User: What surface of the target does this binder cover?

Reply: A stretch of the bacterial RapZ C-terminal domain, where a helical face rich in aromatic side chains adjoins a strand and its loops. No experimental measurements are involved: structures and binding effects alike are computed predictions.

User: The target is: MKQQITKLVAPESGPEKLSISIISFGFRNGIPPEADIVMDVRFLPNPYFIPGMRDKTGLDREVREFVSQQEPSRTFMKHFVNLLHFLIPQYQAEGKTYLSIAIGCTGGQHRSVSISCLLQEKLKADGCQVQLVHRDIPLGKGASGT

The starting minibinder, our first baseline, is: SISISDILESLLYFFRAFIKAQLKARGGDDDDDDDDEDEEEAEREARRFFRRMFRRILRLLIRRALGRAG

Predicted structure:
């Protein structure tokens, strides 16, 4: 397997460049129809029930740190990043130029946003071209929490 | 150098995580939503996406076990 060692090192420099879009969403508002991969993170601990976090989102550092520090979140990230490292070279070999990854929780504001931010950071650190969209965050809520 | 066994372990993890998430969501649903086709369709679509990803990963693992690039 030759491509797995050199995966993602220079995807932006060639005609086989793969652009990755991460979409956070809430299941209550439906699954994004453009998604190639859908991950359901509702099994993760819900920050909504932590005092002081209910009215915040995963764009607030406090919420992201709570979610990221939970053992199930760390385990999910380990397995999902492993899976993506396996899949992305296969998509590139097929000639795919765009990959859409949708990450969902119930409301689309806490867990899905937090995990999406973590995933973007990791994939960018791996050399991927990554865009992130928070579909179900009301305008004006997200400017301060990065 | 992700081994076949590492990917299988991750696939089993996602299967269990998907089941847990579905059970957690159903426990939070209104019990009288049995005729809500929009909500049923969203859950049906979530299962379709999961099955599609699962099958694709299995197919690629079989190819790798046979010494082929996916």
């Amino acid at each position: 397997m030759k491509q797995q060692i050199t995966k993602l090192v220079a995807p932006e420099s060639g005609p086989e460049k793969l652009s990755i879009s991460i979409i956070s969403f809430g299941f209550r508002n439906g699954i994004p129809p453009e998604a190639d991969i859908v991950m359901d993170v509702r099994f993760l601990p819900n920050p909504y029930f932590i005092p002081g976090m209910r009215d915040k989102t995963g764009l607030d550092r406090e919420v992201r740190e709570f979610v990221s520090q939970q053992e199930p979140s760390r385990t999910f990230m380990k397995h999902f990043v492993n899976l993506l490292h396996f899949l992305i070279p296969q998509y590139q070999a097929e000639g795919k130029t765009y990959l859409s990854i949708a990450i969902g929780c119930t409301g689309g504001q806490h867990r899905s946003v937090s995990i999406s931010c973590l995933l973007q950071e990791k994939l960018k650190a791996d050399g991927c071209q990554v865009q992130l969209v928070h579909r179900d965050i009301p305008l004006g809520k997200g400017a301060s929490g990065t | 150098s992700i081994s076949i066994s590492d990917i299988l372990e991750s696939l089993l993890y996602f299967f269990r995580a998907f089941i847990k998430a579905q059970l957690k969501a159903r426990g939070g649903d209104d019990d009288d939503d049995d005729d809500d086709e929009d909500e049923e369709e969203a859950e049906r679509e979530a299962r379709r996406f999961f099955r599609r990803m699962f099958r694709r990963i299995l197919r690629l693992l079989i190819r790798r076990a046979l010494g082929r690039a996916g």

What happens with A21S and K24Q?

Reply: Computed binding holds steady, so the baseline stays. In the binder's first helix, Ala21 rests against target Asp40 and Arg42; serine adds hydrogen bonds to Asp40 and the nearby backbone. Gln24 lies against target Phe43, giving up lysine's backbone bonds to Arg42 and Leu44 but also its like-charge proximity to Arg111. Gains and losses may cancel.

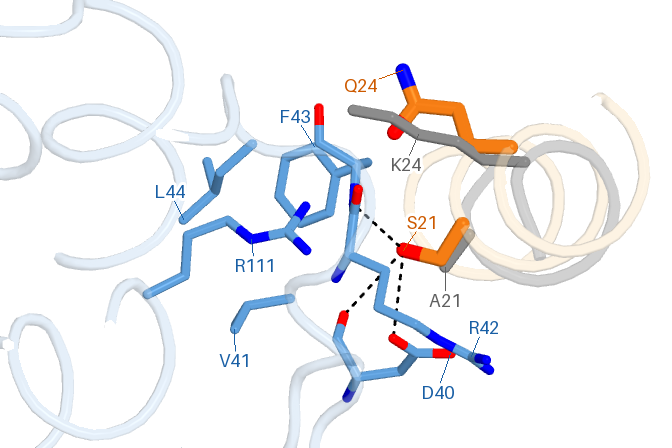
A21S and K24Q near target Asp40, Arg42 and Phe43, with old side chains gray, new ones orange and target residues blue. The close-ups each come from a single predicted structure, whose polar contacts are dashed; the text counts only contacts that most of the models share.

User: What about I2L, S10Q, Y13F and A46K?

Reply: Computed binding goes down sharply, and no reliable pose emerges. In the baseline, binder Ser10 hydrogen-bonds to target His79, while Tyr13 sits against Thr75, Phe76 and His79 and bonds to Phe76's backbone. Lengthening the serine or removing tyrosine's hydroxyl could disturb this cluster, though the changes are not separated.

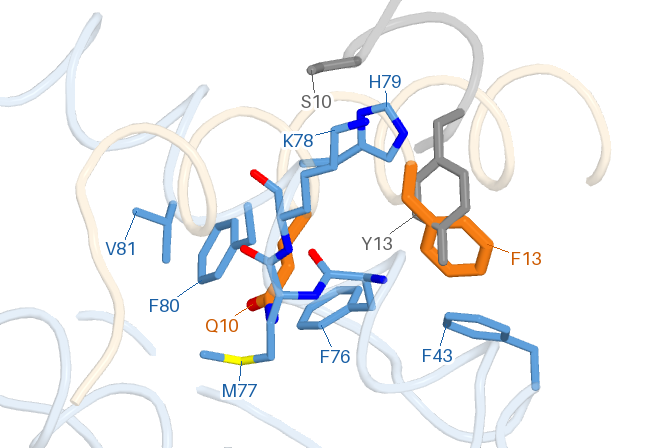
Y13F and S10Q overlaid on the baseline pose near target Phe76 and His79.

User: And Y13Q with L60Y?

Reply: This mutant's computed binding goes far down, its placement uncertain. Glutamine removes binder Tyr13's ring, while tyrosine enlarges second-helix Leu60, which lies against target Phe86 and Gln90. Lost packing or crowding could be responsible.

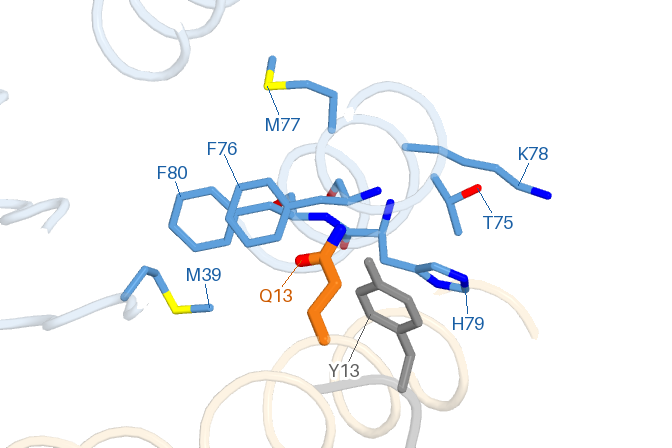
Y13Q overlaid on the baseline pose near target Thr75, Phe76 and His79.

User: How do S10R, F14V, K24Y and M53S fare?

Reply: Computed binding goes down steeply, without a dependable pose. Binder Phe14 normally nestles among target Met39, Phe76, His79, Phe80 and Leu83, and binder Met53 also covers Met39. Shrinking both may leave this greasy patch underfilled.

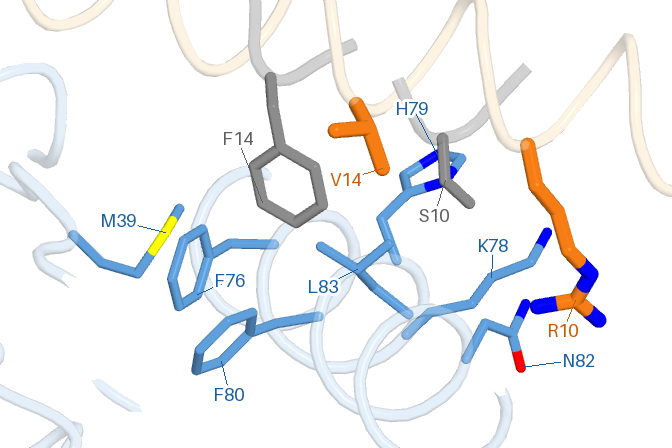
F14V and S10R overlaid on the baseline pose near target Phe76, His79 and Leu83.

User: What follows from F14E, A21L, E45L and A69I?

Reply: Down goes computed binding, by a wide margin, and the pose is unresolved. Glutamate would bring charge into binder Phe14's hydrophobic site, and Leu21 might crowd target Asp40 and Arg42. Binder Glu45 and Ala69 have little or no target contact to lose.

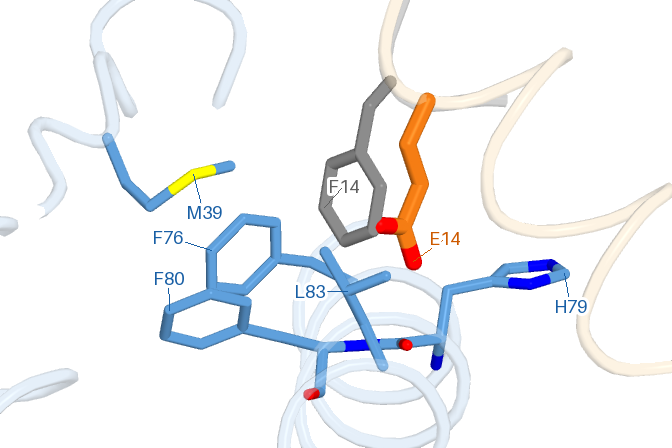
F14E overlaid on the baseline pose near target Met39, Phe76 and Phe80.

User: And E9Y, K24L, R52E and R68F?

Reply: Computed binding is essentially unchanged. Binder Tyr9 leans on target His79 as glutamate does, and Leu24 trades lysine's backbone bonds for contact with Phe43. Binder positions 52 and 68 make no lasting contact, which may explain their tolerance. The baseline stands.

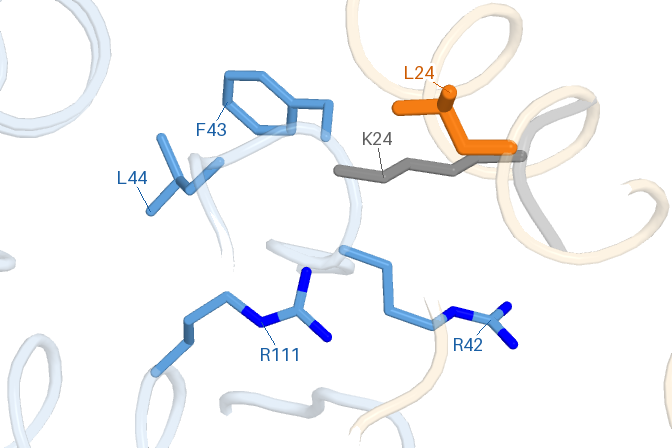
K24L near target Arg42, Phe43 and Leu44.

User: What do S10N and Y13Q do?

Reply: They send computed binding down heavily, leaving no trustworthy pose. Both original side chains touch target His79. Their amide replacements can hydrogen-bond, but presumably cannot reproduce the fit of a small hydroxyl beside a broad ring.

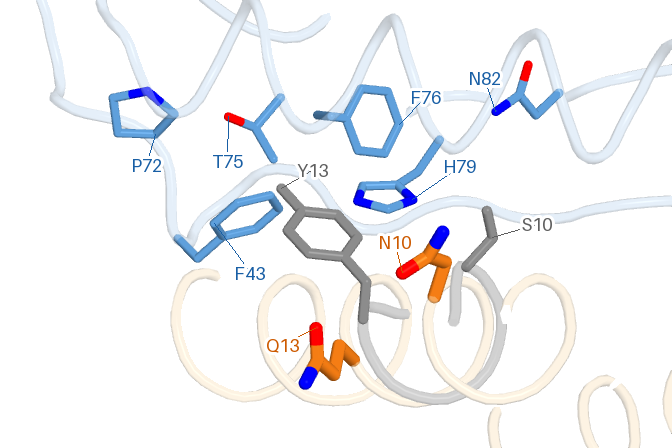
Y13Q and S10N overlaid on the baseline pose near target Phe76 and His79.

User: How about S10T and F14W?

Reply: Computed binding goes a long way down, and the docking is doubtful. Threonine adds a methyl where binder Ser10 meets target His79, and tryptophan enlarges the ring facing Phe76 and Phe80. Space may be tight at either position.

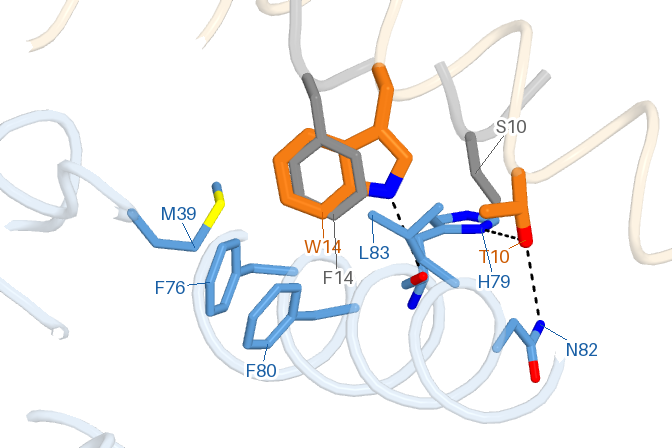
F14W and S10T near target Phe76, His79 and Phe80.

User: And Y13N with F49L?

Reply: The pair takes computed binding down drastically, with no settled pose. Two binder rings disappear: Tyr13 against the target helix, and second-helix Phe49 against target Ile31, Ala35 and Val38. Either loss could matter.

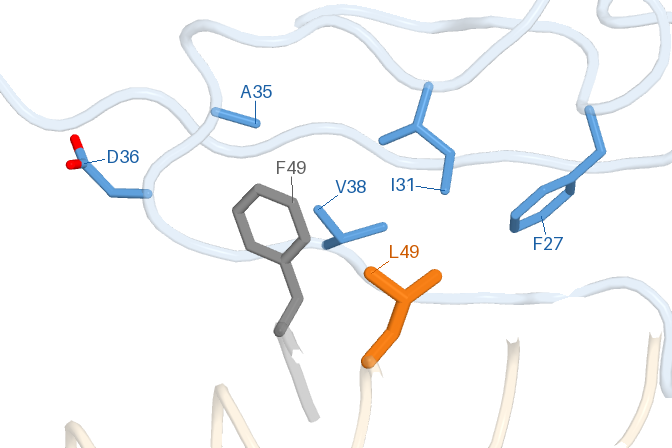
F49L near target Ile31, Ala35 and Val38.

User: What about F49Y and R68K?

Reply: Computed binding stays level, and neither change is kept. Binder Tyr49 retains phenylalanine's contacts with target Ile31, Ala35 and Val38, suggesting room for a hydroxyl. Binder position 68 still has no steady partner.

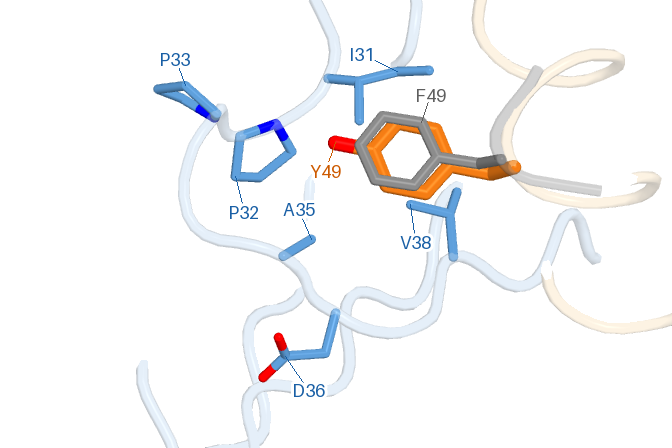
F49Y near target Ile31, Ala35 and Val38.

User: How do I7V, K24Y, R52Y and L61F turn out?

Reply: Computed binding goes down, and the binder shifts. Its Val7 keeps contact with target Phe86, and Tyr52 newly reaches Leu87 and Tyr91. However, Tyr24 loses lysine's backbone bonds, Phe61 loses leucine's hold on Phe86, and binder Glu43's salt bridge to target Arg42 breaks. Those losses appear to outweigh the new packing.

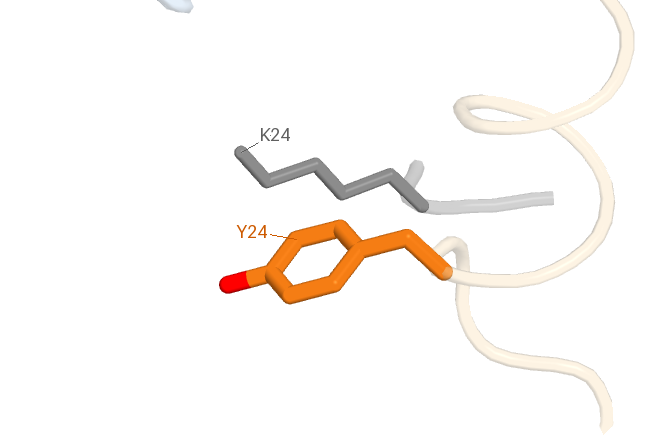
K24Y with the old binder overlaid on the new pose, and no target residue close enough to draw.

User: And I2L, E9Q, K24E and R68L?

Reply: There is no real movement in computed binding, so the baseline remains. Binder Leu2 touches target Asn82 instead of His85, Gln9 only grazes His79, and Glu24 just brushes Arg42 and Phe43. Lysine's backbone bonds again seem dispensable.

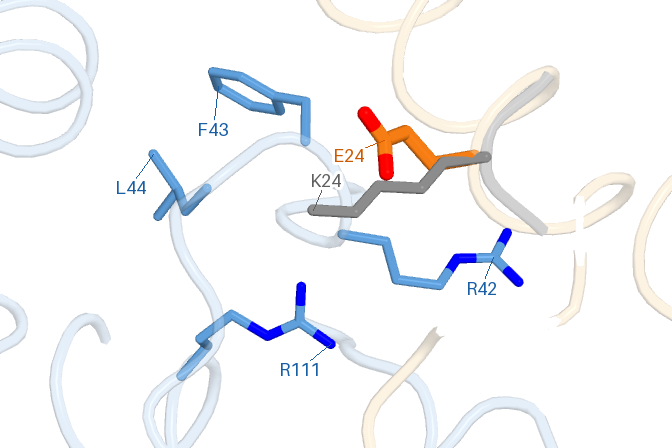
K24E near target Arg42, Phe43 and Arg111.

User: What comes of Y13H and A46M?

Reply: Computed binding goes down severely, with no convincing pose. Histidine is smaller and more polar than binder Tyr13 and may cover target Phe76 poorly. Methionine also adds bulk where binder Ala46 skims target Phe27 and Ile31.

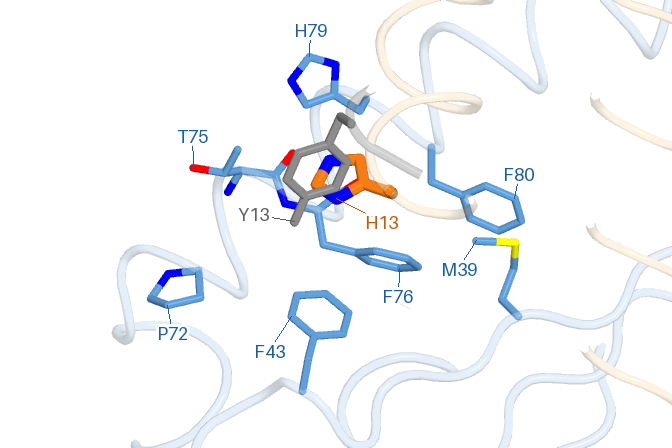
Y13H overlaid on the baseline pose near target Thr75, Phe76 and His79.

User: What about A21S and F49R?

Reply: Computed binding goes up, and this mutant becomes the baseline. Binder Ser21 adds hydrogen bonds to target Asp40 and Phe43's backbone. Arg49 keeps phenylalanine's contact with target Val38 and bonds to Ala35's backbone, so a long chain with a polar tip seems to suit this edge. A21S gives no net gain alongside K24Q, but neither change here appears alone, so credit stays with the pair.

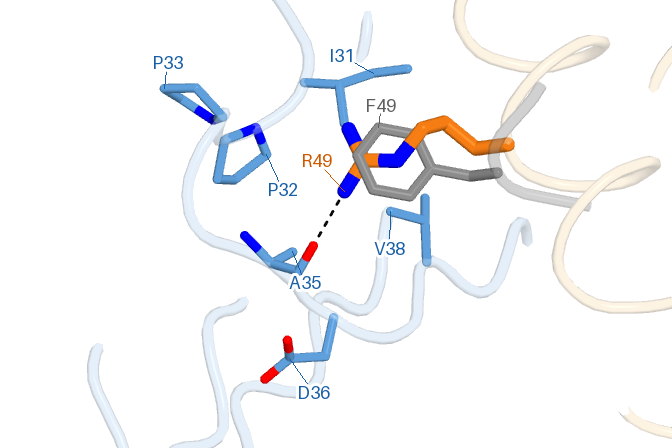
F49R near target Ile31, Ala35 and Val38.

User: On that baseline, what do F14L, Q22L, D32F and R64D do?

Reply: Computed binding goes up, and all four carry into a new baseline. Binder Leu14 touches fewer residues than phenylalanine but retains target Phe76, Phe80 and Leu83. Where binder Arg64 only skims target Phe86, aspartate rests against it and hydrogen-bonds to Gln90. Binder Leu22 and Phe32 are marginal contacts. Elsewhere, binder Asp6, Leu11 and Phe18 engage target Asn82, Leu83 and Asp40, respectively, although the salt bridge to Arg42 goes. The binder may be seating better overall.

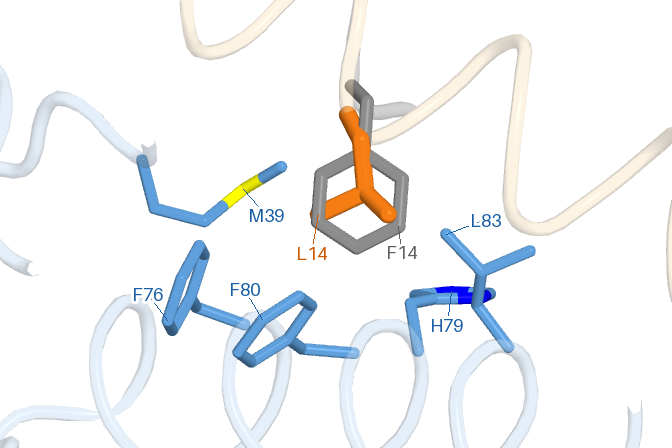
F14L near target Phe76, Phe80 and Leu83.

User: And A17Y, L22S, K24M and M53I?

Reply: Computed binding goes down markedly. Binder Tyr17 still meets target Phe43, but with far more bulk than alanine, and Ser22 and Met24 have no stable contacts. Ile53 keeps only Ile37 of methionine's target partners, losing Val38 and Met39. Binder Ser21 also loses its backbone bond to Asp40. Crowding and shorter reach are plausible causes.

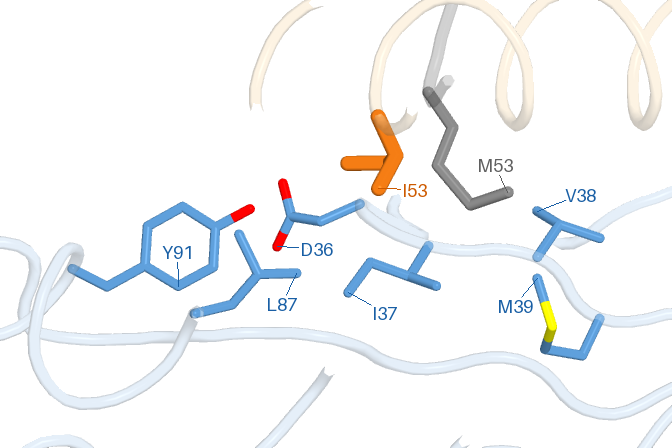
M53I near target Ile37, Val38 and Met39.

User: How about I2L, A17I, F32M and A46P?

Reply: With these, computed binding goes down, so the baseline holds. Binder Leu2 and Ile17 keep target His85 and Phe43, Met32 loses a faint touch on Arg28, and Pro46 settles against Phe27 and Ile31. Binder Leu14 trades Phe80 for Met39, and the Asp6 bond to target Asn82 disappears. The contacts give no clear cause, though proline can strain a helix.

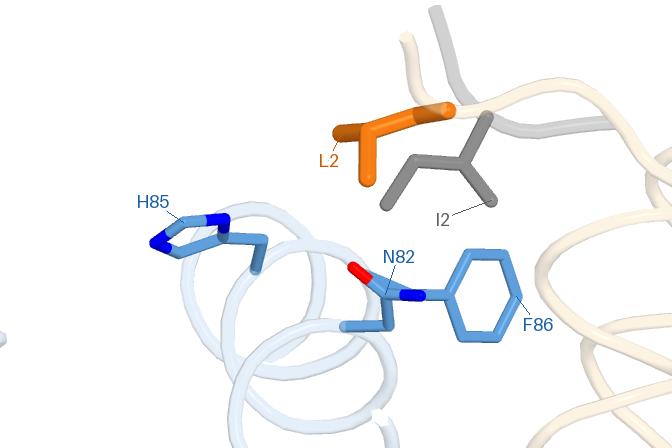
I2L near target Asn82, His85 and Phe86.

User: Which design is best overall?

Reply: The one carrying F14L, A21S, Q22L, D32F, F49R and R64D. Its computed binding is far above the start, and its interface is confidently predicted.

Its sequence is: SISISDILESLLYLFRAFIKSLLKARGGDDDFDDDDEDEEEAEREARRRFRRMFRRILRLLIRDALGRAG

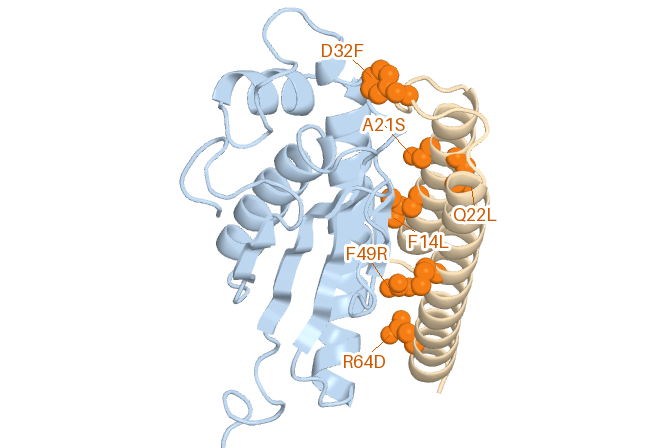
The final complex, with the target pale blue, the binder pale orange and side chains differing from the start as orange spheres.

User: So what does this target want?

Reply: The predictions favor hydrophobic packing with polar contacts around it. Binder Leu14 covers target Phe76, Phe80 and Leu83; Met53 spans Ile37 to Met39; and Ile7, Leu60 and Leu61 gather around Phe86. Ser10 and Tyr13 look worth keeping beside target His79, as does a small Ala17 against Phe43. At the edges, the favored design uses hydrogen bonds from Ser21 to target Asp40, Arg49 to the Pro32 and Ala35 backbone, and Asp64 to Gln90.

Binder positions 9, 24 and 68 appear more forgiving. The predictions argue against replacing Ser10 or Tyr13, enlarging Ala17, shortening Met53, or putting valine, tryptophan or glutamate at position 14, though each of those cautions rests on mutants with several changes.